# An Antibody Fv Against a Bacterial CENP-V/GFA Domain-Containing Protein

The target is a CENP-V/GFA domain-containing protein from bacteria.

Target sequence: MGLTGGCQCGAIRYEVEGDPLTHALCHCIDCRRSAGAPMVAWTMFPTEAIRITGAPTTYASSTHGRRMFCSTCGTGLFYTNDQNLPGITDIQSATFDDPDAVPAQAHVQTADRIGWMENAHELPSFERYPPQD

Starting antibody Fv, heavy and light chains: VH: EVQLVESGGGLVQPGGSLRLSCAASGFDDFDYYMHWVRQAPGKGLEWVASILNDGSNPSYADSVKGRFTISADTSKNTAYLQMNSLRAEDTAVYYCARGLVRSFIHPFLFLYWGQGTLVTVSS VL: DIQMTQSPSSLSASVGDRVTITCRASQSIDNFLAWYQQKPGKAPKLLIYSAKYRFSGVPSRFSGSRSGTDFTLTISSLQPEDFATYYCQQTGFNPGTFGQGTKVEIK

A model of the two together, with the target as the first chain:
Amino acid sequence: MGLTGGCQCGAIRYEVEGDPLTHALCHCIDCRRSAGAPMVAWTMFPTEAIRITGAPTTYASSTHGRRMFCSTCGTGLFYTNDQNLPGITDIQSATFDDPDAVPAQAHVQTADRIGWMENAHELPSFERYPPQD
Amino acid sequence: EVQLVESGGGLVQPGGSLRLSCAASGFDDFDYYMHWVRQAPGKGLEWVASILNDGSNPSYADSVKGRFTISADTSKNTAYLQMNSLRAEDTAVYYCARGLVRSFIHPFLFLYWGQGTLVTVSS
Amino acid sequence: DIQMTQSPSSLSASVGDRVTITCRASQSIDNFLAWYQQKPGKAPKLLIYSAKYRFSGVPSRFSGSRSGTDFTLTISSLQPEDFATYYCQQTGFNPGTFGQGTKVEIK
Repeated sequence: MGLTGGCQCGAIRYEVEGDPLTHALCHCIDCRRSAGAPMVAWTMFPTEAIRITGAPTTYASSTHGRRMFCSTCGTGLFYTNDQNLPGITDIQSATFDDPDAVPAQAHVQTADRIGWMENAHELPSFERYPPQD
Repeated sequence: EVQLVESGGGLVQPGGSLRLSCAASGFDDFDYYMHWVRQAPGKGLEWVASILNDGSNPSYADSVKGRFTISADTSKNTAYLQMNSLRAEDTAVYYCARGLVRSFIHPFLFLYWGQGTLVTVSS
Repeated sequence: DIQMTQSPSSLSASVGDRVTITCRASQSIDNFLAWYQQKPGKAPKLLIYSAKYRFSGVPSRFSGSRSGTDFTLTISSLQPEDFATYYCQQTGFNPGTFGQGTKVEIK
């Protein structure tokens, strides 16, 4: 079963074969700042399993780290590191067309986790907006 | 360009001590596990110990617990294996290896290996 | 500990032969299996990870497959540089245990 996804505006699309090697929620500072989000969900795939349509823009986040995003809509999509992750591409799994197809397995880098995220699941929750009473 | 270089092997008497070093180079400044894997002469491979490169999360095989201590020095990108109370069965080539970053379900996948350092425990 | 049992312990083959090595896990390990190649006096090199994916730079004649707890490394056309010892290893569970090895020798 192949997974598909892409950026918000549709300029960049991808298809991926097979299951991810891992699916983790990363709380590290770099991921939080790069996405502007309290955590980022990553699915690792062999790079050869991914077919991309469109041309993502690349930011060199470290000597070997590359963060790829859509310059039109700003959606973060991929991460590669040819030294730490040889032959592997991370996909931000929230950008899958069906993000429930592959559940997350673990939190990583919780040493950098925003403190209030530890108990985020205990916050009041509403299926839509809170009631106006 | 990625390199792992072991050092510190040698001949030691039973009950003695040695300290092995594994210097890593050519990697980004990223959290990764460093591992020691050993191979007795003419035998197969056995995982010995692991540590995150910042010195946290040490882990040991049962055969070496209490005798060996793994440590790391982030400033030198170097892991160490302090081997105490050495026994004849610890005689082996000791390899250091680097695992896959963020692979919590593949914690023992060894992507890169050093060339090894020989430890001989003999009276 | 999860036992990894390789078969055969050794084999003799000629250049050009198809070689098959099997590895059985004592319990389910999903696809958490790697294959390594080791030449005499050298460190092991990773060949296959996640049961079937070739590591960077590994020739396409190497392939891996899984059927339940049985795993197979296949060399489709043996080359002179492939005479070595091959190890399987389960990668997912502490401790990461290796098979005992399969020596591939020239006939």

Every structure here is a computer model, and every effect on binding is a prediction drawn from such modelled interfaces, not a measurement. Residues are numbered sequentially along each chain.

## CDR-H3, CDR-H1 and light Phe55

The first variant combines heavy p.Leu100Val, in CDR-H3, with light p.Phe55Tyr, in CDR-L2. It is expected to hurt binding, and the starting design stays the best design so far. Heavy Leu100 lightly touches target Met44, Leu85 and Ile88, while light Phe55 packs against target Pro86. Neither new side chain is placed reliably in the model, so the contacts cannot say which substitution matters. Valine's smaller size and tyrosine's added polarity are both possible causes.

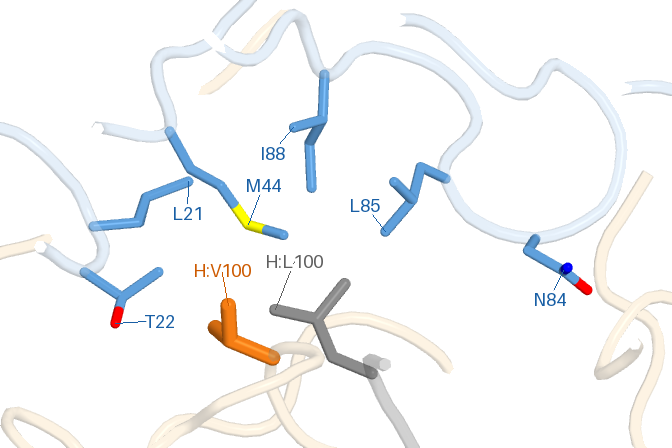
Heavy p.Leu100Val, with the old side chain in gray, the new one in orange, and target residues including Met44, Leu85 and Ile88 in blue. The close-ups each come from a single predicted structure, whose polar contacts are dashed; a bond that most other predictions lack is treated as absent in the text.

The next variant pairs heavy p.Phe30Leu, in CDR-H1, with light p.Phe55Val. The pair is predicted to destabilize the complex, so neither substitution is kept. Heavy Phe30 packs on target Tyr79 and Asn84, and light Phe55 again covers target Pro86. The replacements have no dependable placement, but both remove an aromatic ring, which plausibly costs contact area.

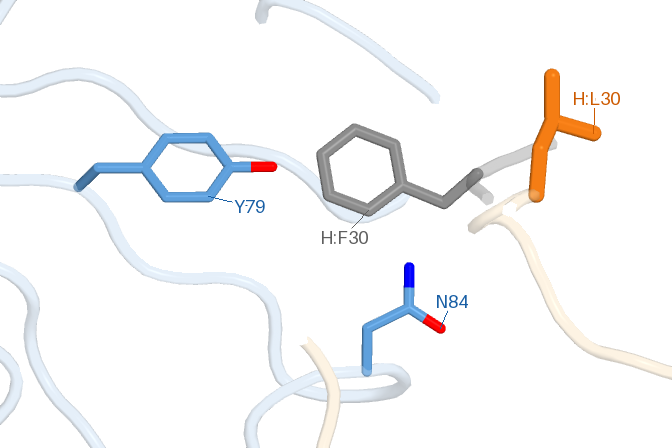
Heavy p.Phe30Leu beside target Tyr79 and Asn84.

## The middle of CDR-H3

Two neighbouring loop positions change together in heavy p.Ser103Leu and p.Ile105Leu. The modelled interface improves, and both leucines are carried forward. Heavy Ser103 has no lasting contact with the target, whereas Leu103 packs on target Leu21 and Met44. At position 105, the isoleucine's packing on target Thr22 becomes a light touch on Leu21, Thr22 and Gln105. Some contacts from heavy Asp28 and Arg98 disappear. The gain probably owes something to greasy Leu103 meeting greasy target residues, though the pair is not separated.

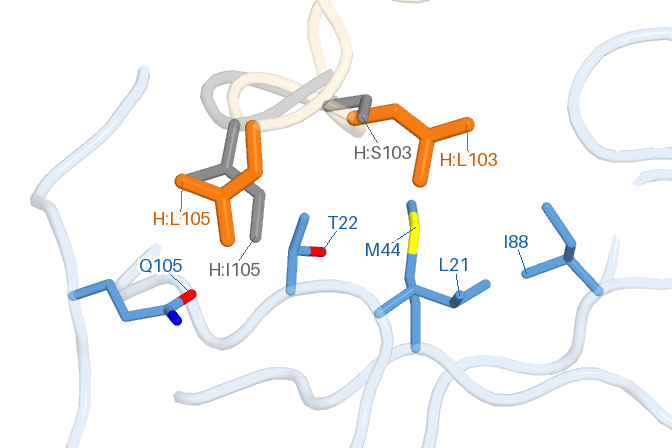
Heavy p.Ser103Leu and p.Ile105Leu near target Leu21, Thr22, Met44, Ile88 and Gln105.

The following variant joins heavy p.His106Tyr, in CDR-H3, to light p.Ser56Ile, in CDR-L2. Computed binding goes up again, and both substitutions enter the best design so far. Heavy His106 makes no steady contact, but Tyr106 packs on target Leu21. Light Ile56 only grazes target Pro86, where serine packed more firmly. Heavy Leu103 now also reaches target Ile88, and heavy Leu105 packs on Thr22. The larger aromatic ring of Tyr106 may help, but the two substitutions share the credit.

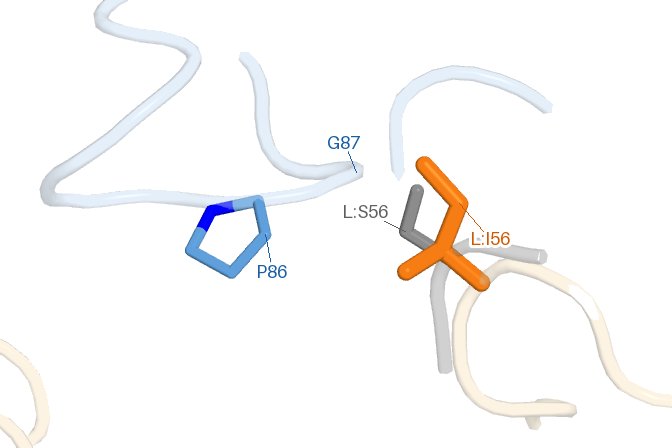
Light p.Ser56Ile beside target Pro86 and Gly87.

## CDR-H1, light Tyr49 and heavy Arg102

Heavy p.Asp28Arg, in CDR-H1, is tested with heavy p.Tyr112Ser, in CDR-H3. Predicted binding is essentially unchanged, and the best design so far stands. Asp28 gives up its packing on target His64, and Tyr112 its packing on target Pro86; neither replacement makes a steady contact. Meanwhile, the heavy Arg98 side chain gains a hydrogen bond to the backbone of target Gln83, which may offset part of the loss.

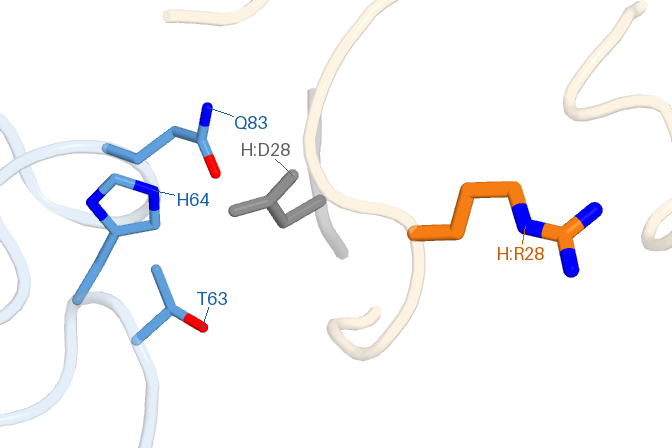
Heavy p.Asp28Arg near target Thr63, His64 and Gln83.

Next come heavy p.Gly26Asp, in CDR-H1, and light p.Tyr49Asp, at a framework position. Together they bring a large predicted loss and are dropped. The backbone of heavy Asp26 gains a hydrogen bond to target Gln83, where glycine made only slight contact. Light Tyr49, however, packs on target Leu21, and Asp49 hardly reaches it. A small, charged side chain is a poor substitute for an aromatic ring against leucine, which is a likely part of the loss.

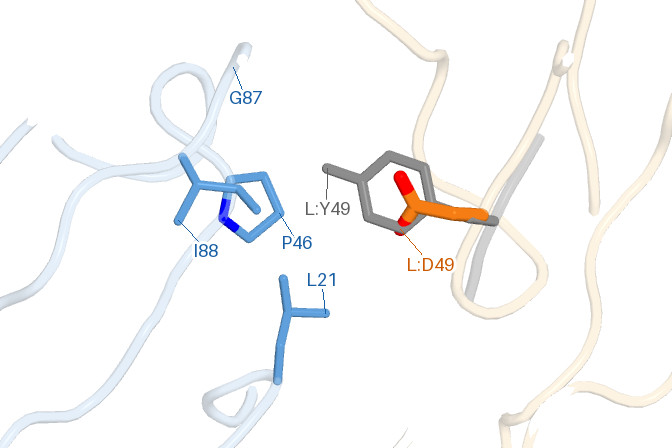
Light p.Tyr49Asp, with target Leu21, Pro46, Gly87 and Ile88.

Heavy p.Arg102Tyr, in CDR-H3, is then combined with light p.Tyr49Asn. The modelled interface deteriorates sharply, and the best design so far is retained. Heavy Arg102 packs on target Met44 and forms a salt bridge with Asp90. Tyr102 loses that bridge, yet packs on Met44, Val108 and Gln109 and hydrogen-bonds to Gln109. Light Asn49 barely meets target Leu21. Losing the charge pair and the light-chain ring could both contribute; the variant cannot apportion the damage.

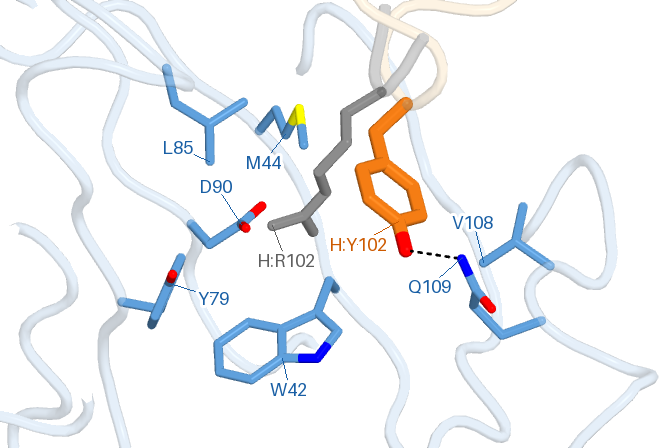
Heavy p.Arg102Tyr among target residues including Met44, Asp90, Val108 and Gln109.

## Heavy Phe104 and the light-chain surface

Two phenylalanines become tyrosines in heavy p.Phe104Tyr, in CDR-H3, and light p.Phe55Tyr. This pair is expected to hurt, and neither is kept. Heavy Tyr104 still packs on target Thr22, Ala24, Gln105 and Ala106, losing only Val108, and its side chain gains hydrogen bonds to Gln105 and the backbone of His23. Light Tyr55 still packs on Pro86. The contacts do not explain the decline; the cost of placing polar hydroxyls in a greasy setting is one possibility.

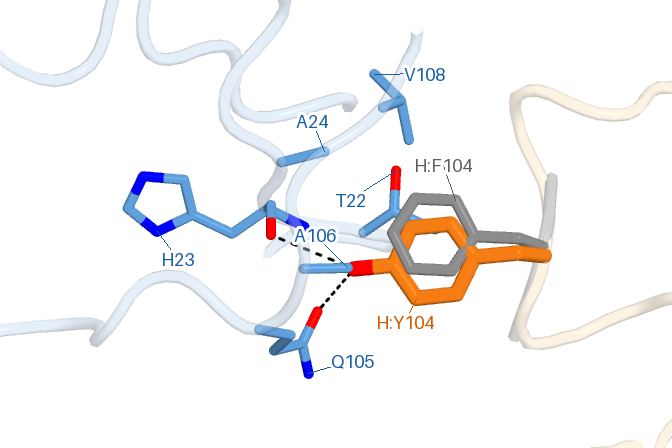
Heavy p.Phe104Tyr with target Thr22, His23, Ala24, Gln105, Ala106 and Val108.

On the light chain, p.Tyr49Arg is paired with p.Ser50Met, in CDR-L2. The complex is predicted to be strongly destabilized, and both substitutions are discarded. Arg49 exchanges packing on target Leu21 for a side-chain hydrogen bond to the backbone of Gly87. Met50 does pack on Leu21, where Ser50 made only faint contact. Even so, the result is poor, perhaps because a charged, flexible side chain replaces a ring.

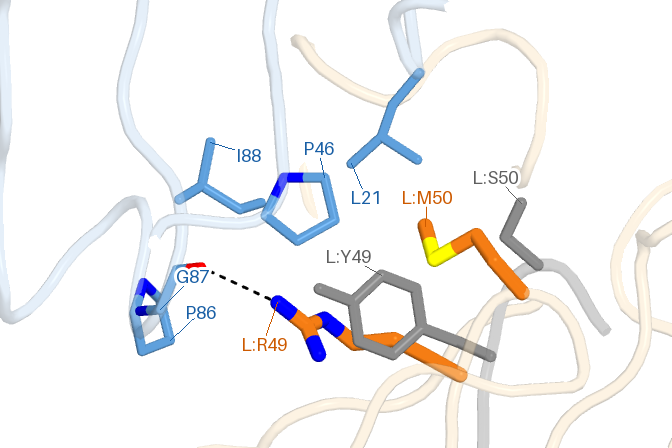
Light p.Tyr49Arg and p.Ser50Met near target Leu21, Pro46, Pro86, Gly87 and Ile88.

## CDR-H1 and heavy positions 102 and 103

Heavy p.Gly26His, in CDR-H1, accompanies heavy p.Leu103Met, in CDR-H3. Computed binding hardly moves, so the best design so far is unchanged. His26 touches target Gln83 as lightly as glycine did. Met103 keeps its packing on target Met44 and Ile88 but loses Leu21, while heavy Val2 and Phe27 gain packing on Gln83. Methionine is also greasy and similar in size to leucine, which fits the even result.

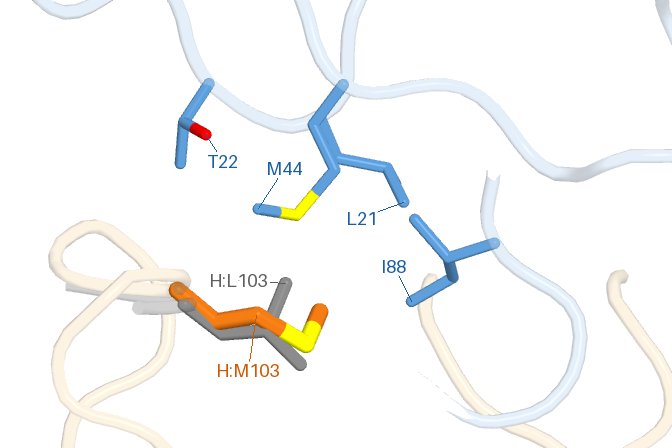
Heavy p.Leu103Met with target Leu21, Thr22, Met44 and Ile88.

The next variant carries heavy p.Asp29Phe, in CDR-H1, and heavy p.Arg102Phe. Predicted binding again stays level, and neither substitution is adopted. Position 29 has no steady target contact before or after. Phe102 loses the salt bridge with target Asp90 but packs on Met44 and Val108, and its backbone hydrogen-bonds to Thr22. The new greasy packing may compensate for the lost charge pair.

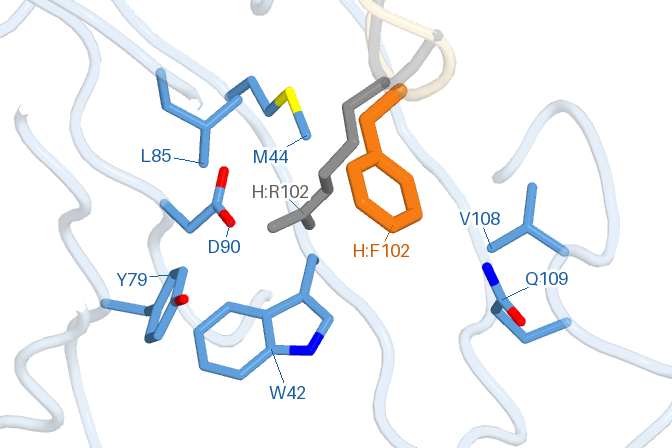
Heavy p.Arg102Phe near target residues including Met44, Asp90 and Val108.

Heavy p.Asp31Ile, in CDR-H1, is now tried with heavy p.Arg102Gly. A large predicted gain follows, and both substitutions are carried forward. Ile31 loses a faint contact with target Gln109. Gly102 gives up the salt bridge with Asp90 and only brushes Thr22 and Met44. Elsewhere, heavy Val2 and Phe27 pack on target Gln83, and heavy Val101 forms a backbone-to-backbone hydrogen bond with Asn84. These gains look modest beside the size of the improvement. Glycine's flexibility might let the loop settle better, but the contacts do not prove it.

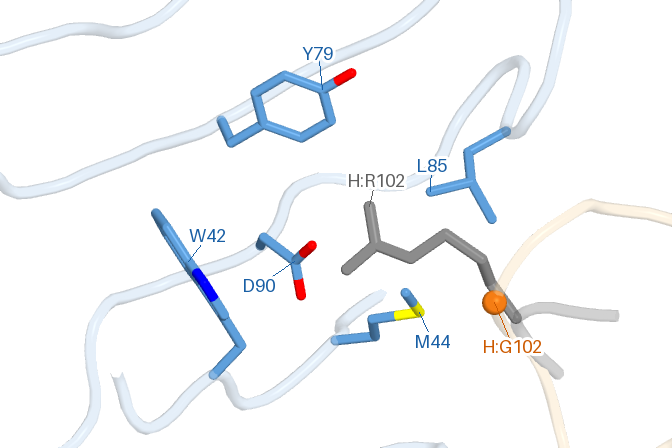
Heavy p.Arg102Gly with target Trp42, Met44, Tyr79, Leu85 and Asp90.

## CDR-H3 and the light-chain edge

Heavy p.Leu105Val, in CDR-H3, joins light p.Tyr53Met, in CDR-L2. The pair is predicted to hurt binding badly, and the best design so far remains in place. Val105 only skims target Leu21, Thr22 and Gln105, where leucine packed on Thr22. Light Met53 keeps Pro46 but loses Leu21, and heavy Tyr106 also loses Leu21. Shortening one greasy side chain and removing an aromatic ring plausibly weaken this patch together.

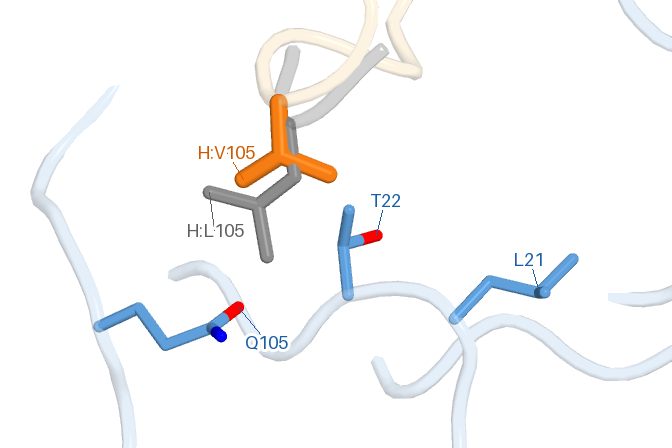
Heavy p.Leu105Val beside target Leu21, Thr22 and Gln105.

Heavy p.Leu100Asn and light p.Tyr49Val form the next variant. A predicted loss results, and both are rejected. Heavy Leu100 packs on target Leu85, and light Tyr49 on target Leu21; neither replacement holds a steady contact. Heavy Phe104 also loses packing on Thr22 and Ala106. Polar asparagine and small valine both seem less able to cover these greasy residues.

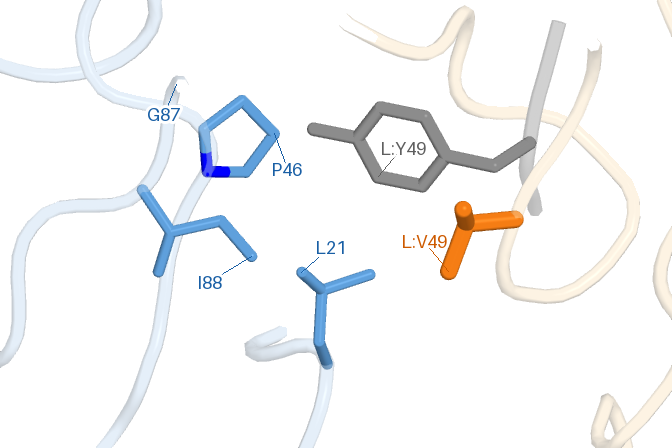
Light p.Tyr49Val near target Leu21, Pro46, Gly87 and Ile88.

Finally, light p.Lys52Arg and p.Ile56Ser change CDR-L2. The modelled interface deteriorates, and the best design so far is kept. Position 52 has no steady target contact with either residue. Ile56 packs on target Pro86 and Gly87, and Ser56 loses both. The loss of greasy surface at 56 is the likelier cause, though the variant does not isolate it.

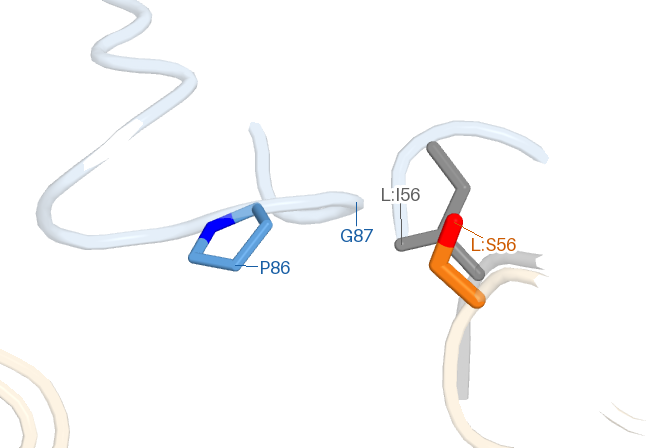
Light p.Ile56Ser with target Pro86 and Gly87.

## The complete interface

The overall best design carries heavy p.Asp31Ile, p.Arg102Gly, p.Ser103Leu, p.Ile105Leu and p.His106Tyr, with light p.Ser56Ile. Its computed binding is far better than that of the starting design.

Final antibody Fv, heavy and light chains: VH: EVQLVESGGGLVQPGGSLRLSCAASGFDDFIYYMHWVRQAPGKGLEWVASILNDGSNPSYADSVKGRFTISADTSKNTAYLQMNSLRAEDTAVYYCARGLVGLFLYPFLFLYWGQGTLVTVSS VL: DIQMTQSPSSLSASVGDRVTITCRASQSIDNFLAWYQQKPGKAPKLLIYSAKYRFIGVPSRFSGSRSGTDFTLTISSLQPEDFATYYCQQTGFNPGTFGQGTKVEIK

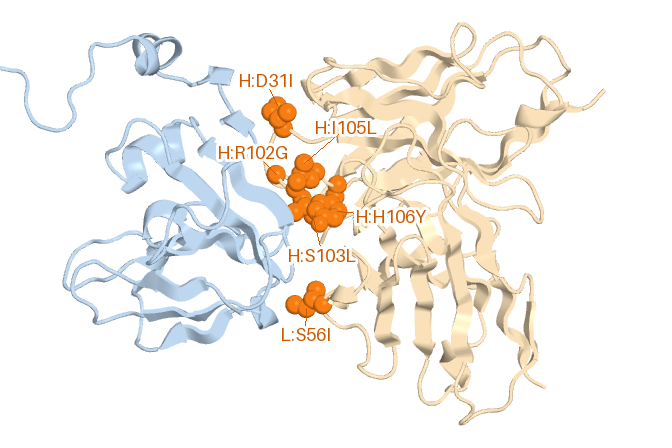
The whole final complex, with the target in pale blue, the binder in pale orange, and side chains that differ from the start as orange spheres.

## What this target wants from a binder

The predictions favor a greasy CDR-H3. Heavy Leu103 and Tyr106 cover target Leu21, with Leu103 also reaching Ile88; methionine appears tolerable at 103. Leucine seems to suit heavy 105, against Thr22, better than valine. Keeping Phe104 and Leu100 is the safer choice, although their replacements were tested only alongside other substitutions.

On the light chain, an aromatic residue at 49 looks valuable against target Leu21: aspartate, asparagine, arginine and valine all appear in losing pairs. Tyr53 deserves similar caution. Phe55 and Ile56 offer greasy cover for Pro86, and tyrosine or valine at 55 and serine at 56 accompany predicted losses.

Heavy 102 does not need its salt bridge with target Asp90. Glycine belongs to the strongest pair, phenylalanine to a neutral one and tyrosine to a poor one, but each had a partner. Around target Gln83 and Asn84, backbone hydrogen bonds and light packing from CDR-H1, CDR-H3 and heavy Val2 complete the modelled interface. Above all, the predictions advise against putting charged or small polar side chains where the binder covers Leu21, and against judging a substitution by its contact gains alone.